# Substitutions in a minibinder against a DUF3037 domain-containing protein

The binder covers a surface of the DUF3037 domain-containing protein made of neighbouring strands, a helix and nearby loops. It is a 66-residue minibinder with two helices. All structures and binding outcomes here are computer predictions, not measurements.

Target sequence: MSRHAFQYAVLRAVPRIDRGEFVNVGVILYCQGLDYLHASVVVDDVRLRALAEEVDLDAVRTSAEAVVTACRHPEGTAREGTGLAHTFGRLTAPRSTVVQPSPVHAGVTEDPAHTLGALLGKLVAPPAPR

Starting binder: DIDELREALKEFRSSYEDYENEYNDLKRQGGDDEEGKYEIRLYKRLAENTERIIREIERKIEEEEQ

Predicted structure:
């Protein structure tokens, strides 16, 4: 079984930057050894409205899904030989948008698609209702 | 597993060298326009993130060997 290093960041919805509160809404994962760059998102309307009743859920979804789309179509300013690392670097750059990346973390995997799903379940899936 | 950490460390060290080399090459080219500055910052960030990860893995290996 081949193990490969990977990096990931959590996508955070930040309804009010001044309060520093957020809900995790996705994961982006890059595994260079397997040429894998994908993101997956889950937006929980109830948890976001609990933080900020006025949150623009369509804006959150649009921003989060733009990351997913960018992983599928890694184009832009990156030319010849830059590839998926450049796209991952662009998508994990610090920014003050409604959806922001966390710091980059690392691990090892034999199956990055399975790991992405596992991280989504562990870090993003909403807890059971009370 | 310490063997998994050592294998990951090899991969991250290789990636770090690639990012550092690209960063240094871009700086030598003297990219003064906005696109060039963006590319320099991007590879610097990739290298710095990878260096941080390498140090964290090294620390974990040290702890497990002690």
């Amino acid at each position: 079984m081949s193990r490969h290093a990977f990096q990931y960041a959590v996508l955070r919805a930040v309804p009010r930057i001044d309060r520093g509160e957020f809900v995790n809404v996705g994961v982006i994962l890059y595994c260079q050894g397997l040429d894998y760059l994908h993101a997956s998102v889950v937006v929980d309307d109830v948890r976001l409205r609990a933080l900020a009743e006025e949150v623009d859920l369509d804006a959150v979804r649009t921003s989060a899904e733009a990351v997913v789309t960018a992983c599928r179509h890694p184009e832009g300013t990156a030319r010849e030989g830059t590839g998926l690392a450049h796209t991952f670097g662009r998508l994990t750059a610090p920014r003050s948008t409604v959806v922001q990346p966390s710091p980059v973390h690392a691990g090892v995997t034999e199956d990055p698609a399975h790991t992405l799903g596992a991280l989504l379940g562990k870090l993003v899936a909403p807890p059971a209702p009370r | 597993d310490i063997d998994e950490l050592r294998e990951a460390l090899k991969e991250f060290r290789s990636s770090y060298e690639d990012y550092e080399n690209e960063y240094n090459d871009l700086k030598r080219q003297g990219g003064d326009d906005e696109e060039g500055k963006y590319e320099i910052r991007l590879y610097k960030r990739l290298a710095e993130n990878t260096e941080r990860i390498i140090r964290e893995i090294e620390r974990k290996i040290e702890e497990e060997e002690q």

## L42F and L46I

Problem: Do L42F and L46I improve the predicted fit to the target?

Solution: No, predicted binding worsens greatly. Both leucines lie on binder helix 2, with L42 against target H86, G89 and R90, and L46 against target A85 and G89. The variant cannot be placed reliably. Added bulk or altered branching may spoil the packing, but neither substitution can be blamed alone.

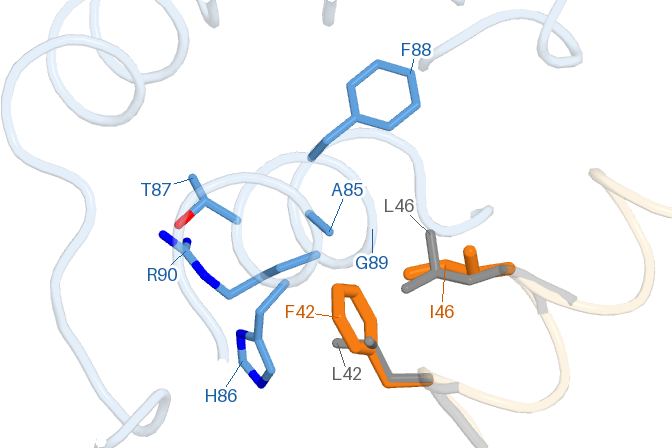
L42F and L46I overlaid on the earlier pose near target A85, H86, G89 and R90, with old side chains gray, new ones orange and target residues blue. Only one of the repeated predictions is pictured each time, with dashes for its possible hydrogen bonds; only those that persist from model to model count as bonds in the text.

## E4V and E39D

Problem: Suppose E4V and E39D are present. Is a poorer binder predicted?

Solution: No, a better one, and the pair enters the baseline. On binder helix 1, V4 gives up a salt bridge to target R3 but touches both R3 and V108. On helix 2, the shorter D39 keeps the hydrogen bond to target H86 without the packing. The new nonpolar contact may help, though neither substitution is tested alone.

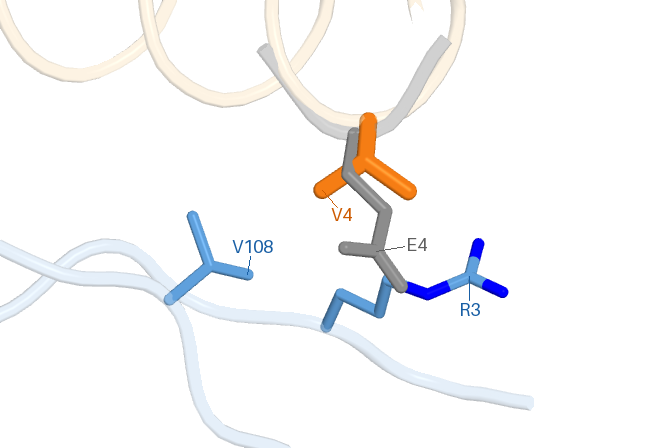
E4V beside target R3 and V108.

## E11M

Problem: Could E11M cost the binder some of its modelled grip?

Solution: Yes, the predicted grip loosens sharply. Binder E11 rests against target H4 and A5 and hydrogen-bonds to the A5 backbone. Methionine keeps only the A5 packing, and binder Y19, R45 and L46 also lose contacts, suggesting that this bond helps seat both helices.

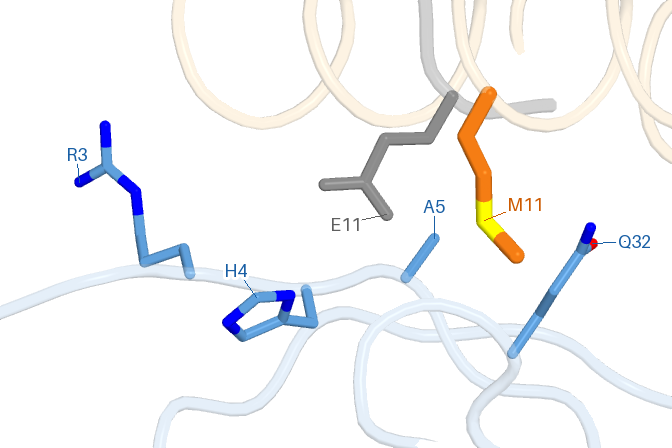
E11M near target R3, H4 and A5.

## Y43W

Problem: Should I expect Y43W to leave binding intact, or change it?

Solution: Expect a large change for the better, and W43 joins the baseline. Tyrosine on binder helix 2 touches only target H86, whereas tryptophan spans T82, A85 and H86. Its broader ring probably covers the target helix more fully. Binder Y19 also gains packing with target Q32, and binder E22 with target T82.

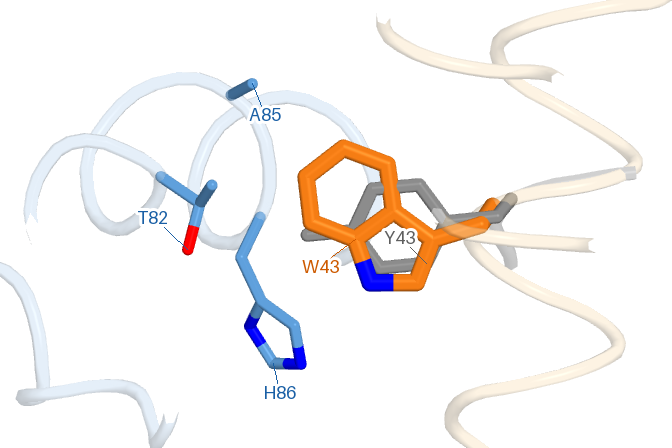
Y43W beside target T82, A85 and H86.

## R45T

Problem: Does R45T make the modelled interface more complementary?

Solution: No, predicted binding is far worse. Binder R45 hydrogen-bonds to the backbone of target G89 and lies along A93 and P94. Threonine makes no lasting contact, presumably because it is too short.

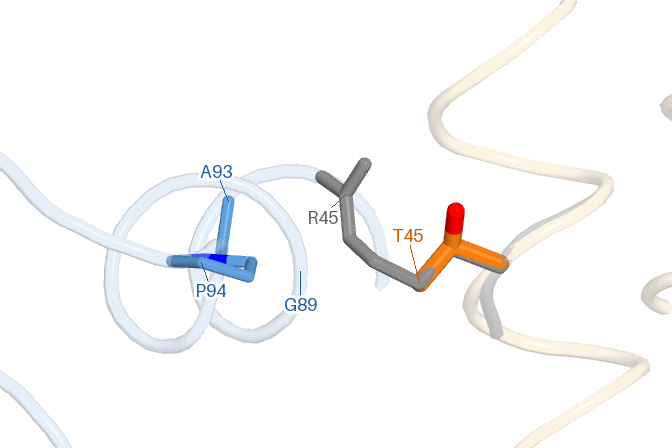
R45T with target G89, A93 and P94.

## Y19A

Problem: With Y19A in place, would the design be a poorer binder?

Solution: Yes, a much poorer one is predicted. Binder Y19 hydrogen-bonds to target Q32 and nestles against Q32 and A85, while alanine does neither. Binder F12, R45 and N49 lose contacts too, so the ring may brace the wider interface.

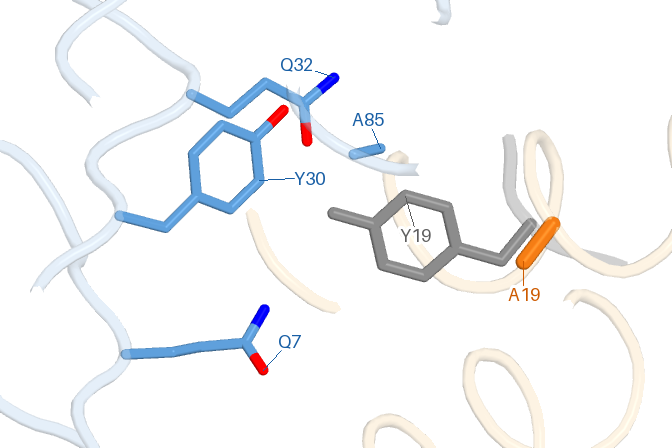
Y19A with target Q7, Y30, Q32 and A85.

## D18M

Problem: Could D18M weaken the binder's predicted hold?

Solution: No, it stays about the same. This helix 1 position trades a hydrogen bond to target Q32 for packing against T82, while binder E11 gains a hydrogen bond to target H4. These changes may offset one another, and the baseline keeps D18.

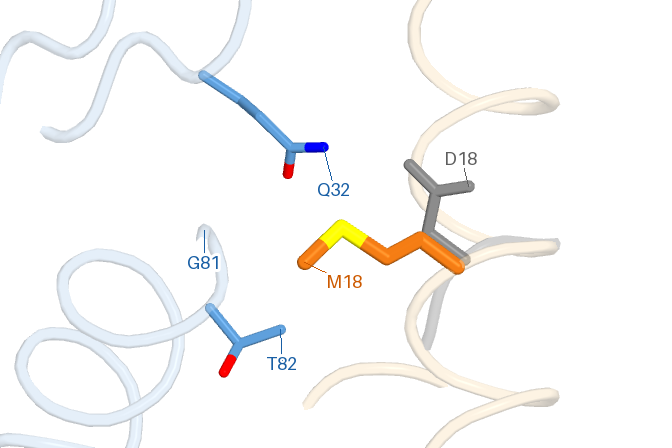
D18M near target Q32, G81 and T82.

## R52Y

Problem: Is R52Y expected to preserve binding, or alter it?

Solution: Alter it, much for the worse in the prediction. Binder R52 hydrogen-bonds to the backbone of target V104, whereas tyrosine finds no stable partner. Binder F12, N49 and T50 also lose contacts. A rigid ring probably cannot put a donor where flexible arginine does.

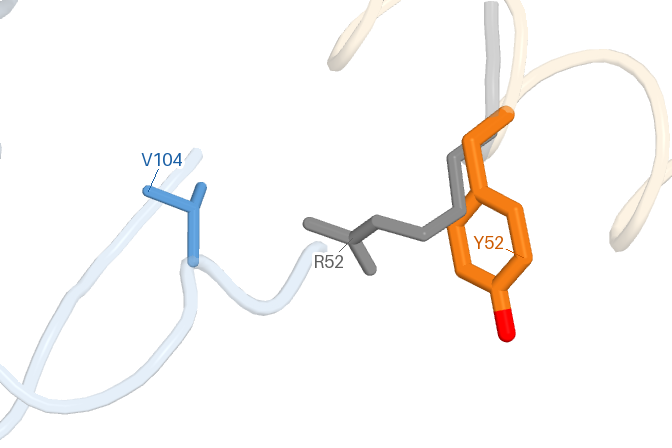
R52Y near target V104.

## D18M and E35K

Problem: Do D18M and E35K together improve the modelled fit?

Solution: No, predicted binding is essentially unchanged, and neither is kept. Binder M18 again exchanges target Q32 for T82. Binder position 35 has no lasting target contact with either charge, which may explain why the reversal is tolerated.

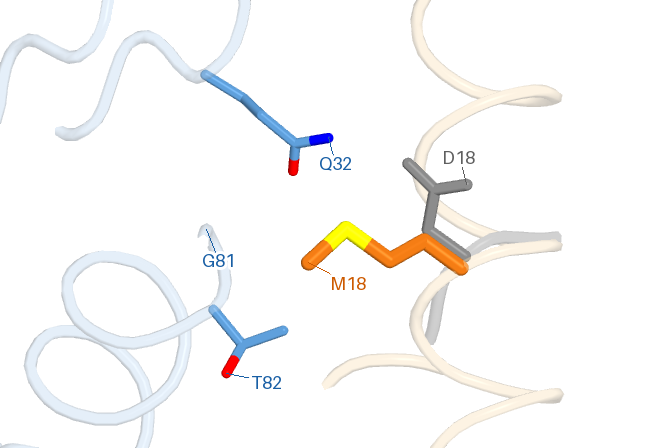
D18M in this paired variant, near target Q32, G81 and T82.

## E22Q

Problem: Suppose the binder carries E22Q. Does predicted binding suffer?

Solution: No, it is about as good as before, and E22 stays. Binder E22 leans on target R79 and T82 and forms a salt bridge with R79. Neutral glutamine only grazes T82, so that salt bridge appears dispensable.

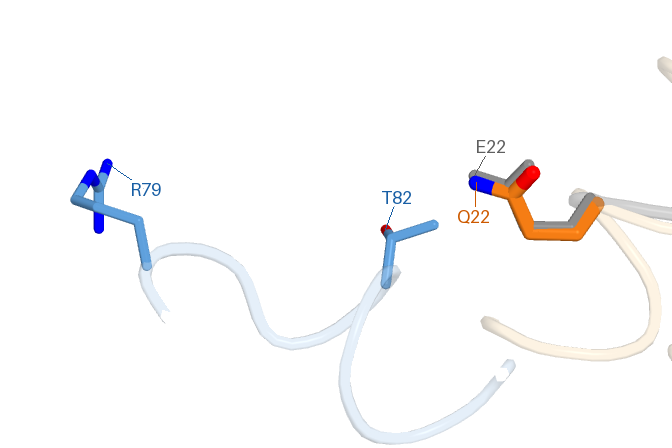
E22Q beside target R79 and T82.

## R28A and D33S

Problem: Could R28A and D33S loosen the binder's grip?

Solution: No, the computed grip is much as before, and the baseline stands. Binder position 28 on helix 1 and position 33 in the loop make no persistent target contact before or after, consistent with a neutral result.

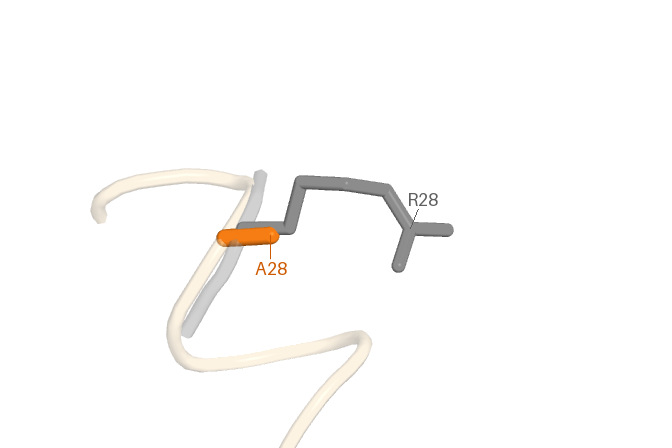
R28A, with no target residue close enough to draw.

## E22R and L46I

Problem: Should I expect binding to stay intact with E22R and L46I?

Solution: No, expect it to worsen. Binder R22 loses the salt bridge to target R79, instead bonding to its backbone and touching target E80. Binder I46 keeps target G89 but loses A85, and binder F12, D18 and Y19 also shed contacts. Both variants containing L46I fare poorly, which casts suspicion on it without isolating it.

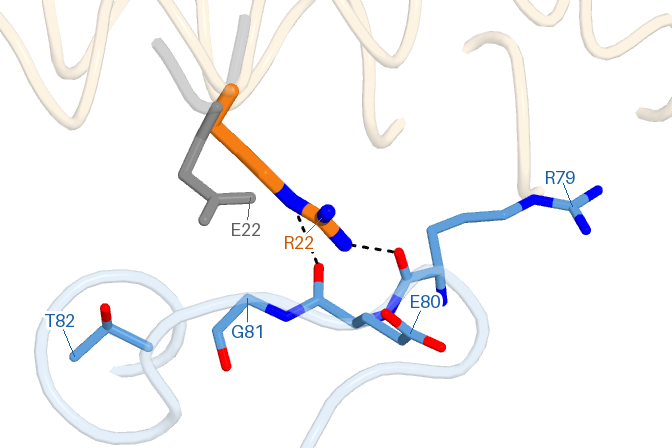
E22R near target R79, E80 and T82.

## E22Y and D25L

Problem: Do E22Y and D25L give a better modelled match to the target?

Solution: No, predicted binding worsens. Both acidic residues on binder helix 1 form salt bridges with target R79. Tyrosine only packs against it and leucine scarcely reaches it, while binder D18 loses its bond to target Q32. Since E22Q is tolerated, R79 may need just one acidic partner, though the new side chains could also contribute.

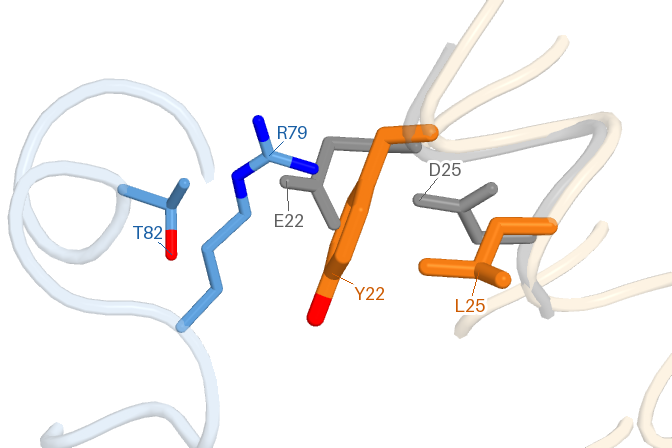
E22Y and D25L beside target R79 and T82.

## F12L

Problem: If F12L is present, is a poorer binder expected?

Solution: No, one about as good, though the baseline retains F12. The binder's ring touches target A5, F6, Q7 and A106, while leucine reaches only A5. Binder E11 loses packing with target A5 and gains a hydrogen bond to H4. The contacts do not readily explain why the lost packing costs so little.

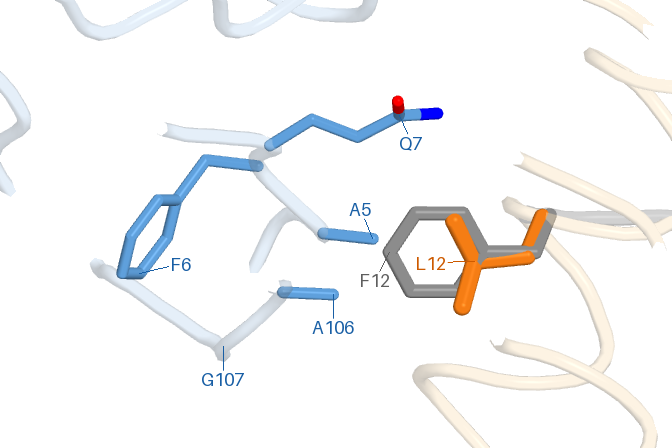
F12L with target A5, F6, Q7 and A106.

## E11I

Problem: Could E11I take away some of the predicted grip?

Solution: Yes, a great deal. Isoleucine still touches target A5 but loses the H4 contact and cannot hydrogen-bond to the A5 backbone. Binder V4, F12 and Y19 lose packing too. Together with E11M, this suggests that nonpolar contact cannot replace glutamate's bond.

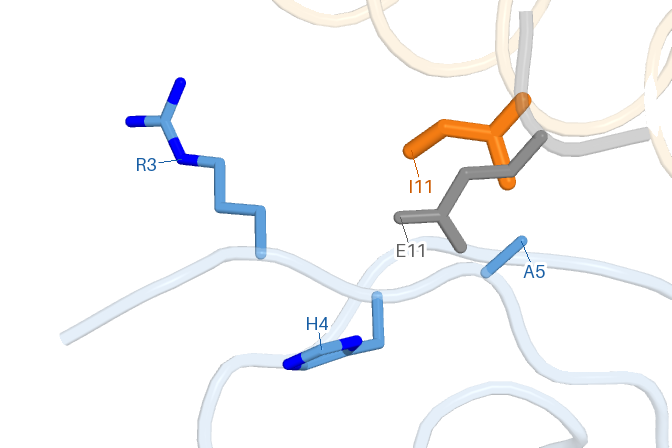
E11I near target R3, H4 and A5.

## R52H

Problem: Should R52H leave predicted binding as it is, or change it?

Solution: Change it, greatly for the worse. Histidine loses the bond to the target V104 backbone and makes no stable replacement, and binder F12, Y19 and N49 lose packing. As with tyrosine, hydrogen-bonding ability seems insufficient without arginine's reach or charge.

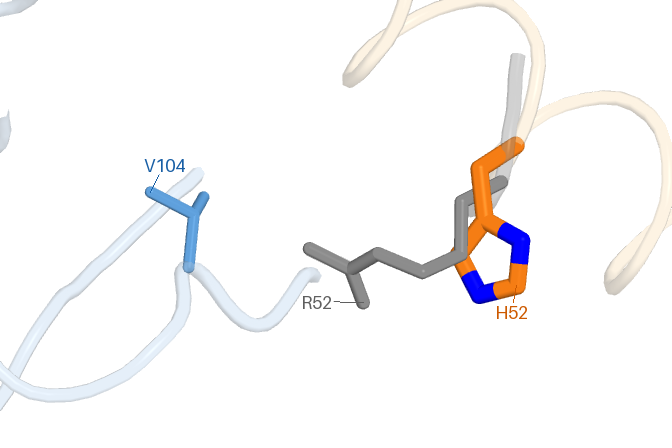
R52H near target V104.

## S15D

Problem: Does S15D improve the computed complementarity?

Solution: No, predicted binding is about the same, and S15 stays. Both side chains hydrogen-bond from binder helix 1 to target Q32. Aspartate also packs against it, apparently to little effect.

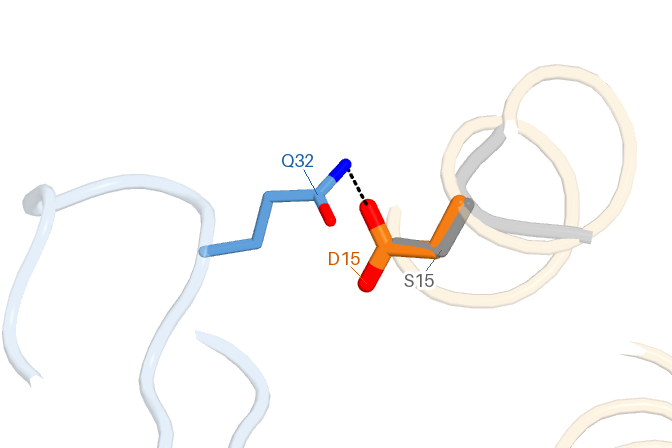
S15D beside target Q32.

## The overall best design

The best design carries E4V, E39D and Y43W. It is predicted to bind far better than the starting binder, with a confidently modelled interface.

Final binder: DIDVLREALKEFRSSYEDYENEYNDLKRQGGDDEEGKYDIRLWKRLAENTERIIREIERKIEEEEQ

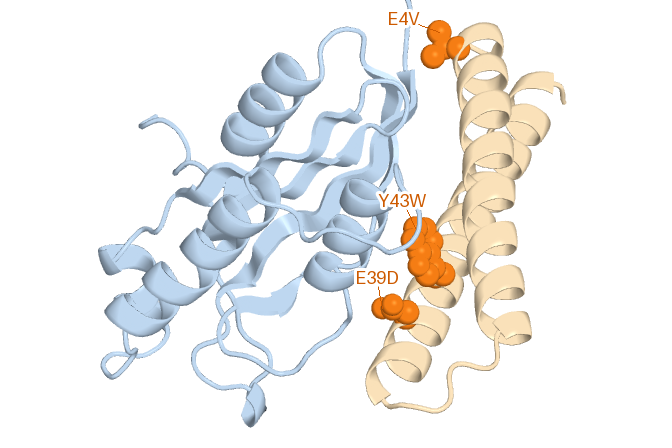
The final complex, with the target pale blue, the binder pale orange and side chains that differ from the start as orange spheres.

## What this target wants from a binder

The predictions favor long polar side chains that reach the target's backbone: binder E11 to target A5, binder R45 to target G89, and binder R52 to target V104. Against the target helix they favor large aromatics, namely binder W43 and Y19, the latter also bonding to target Q32. Evidence from paired substitutions supports binder V4 with D39, leucines at 42 and 46, and an acidic residue facing target R79.

Binder positions 12, 15, 18, 28, 33 and 35 tolerate the substitutions tried, without predicted gain. The predictions argue against nonpolar residues at binder position 11, short side chains at 19 or 45, rings at 52, and replacing both acids at 22 and 25.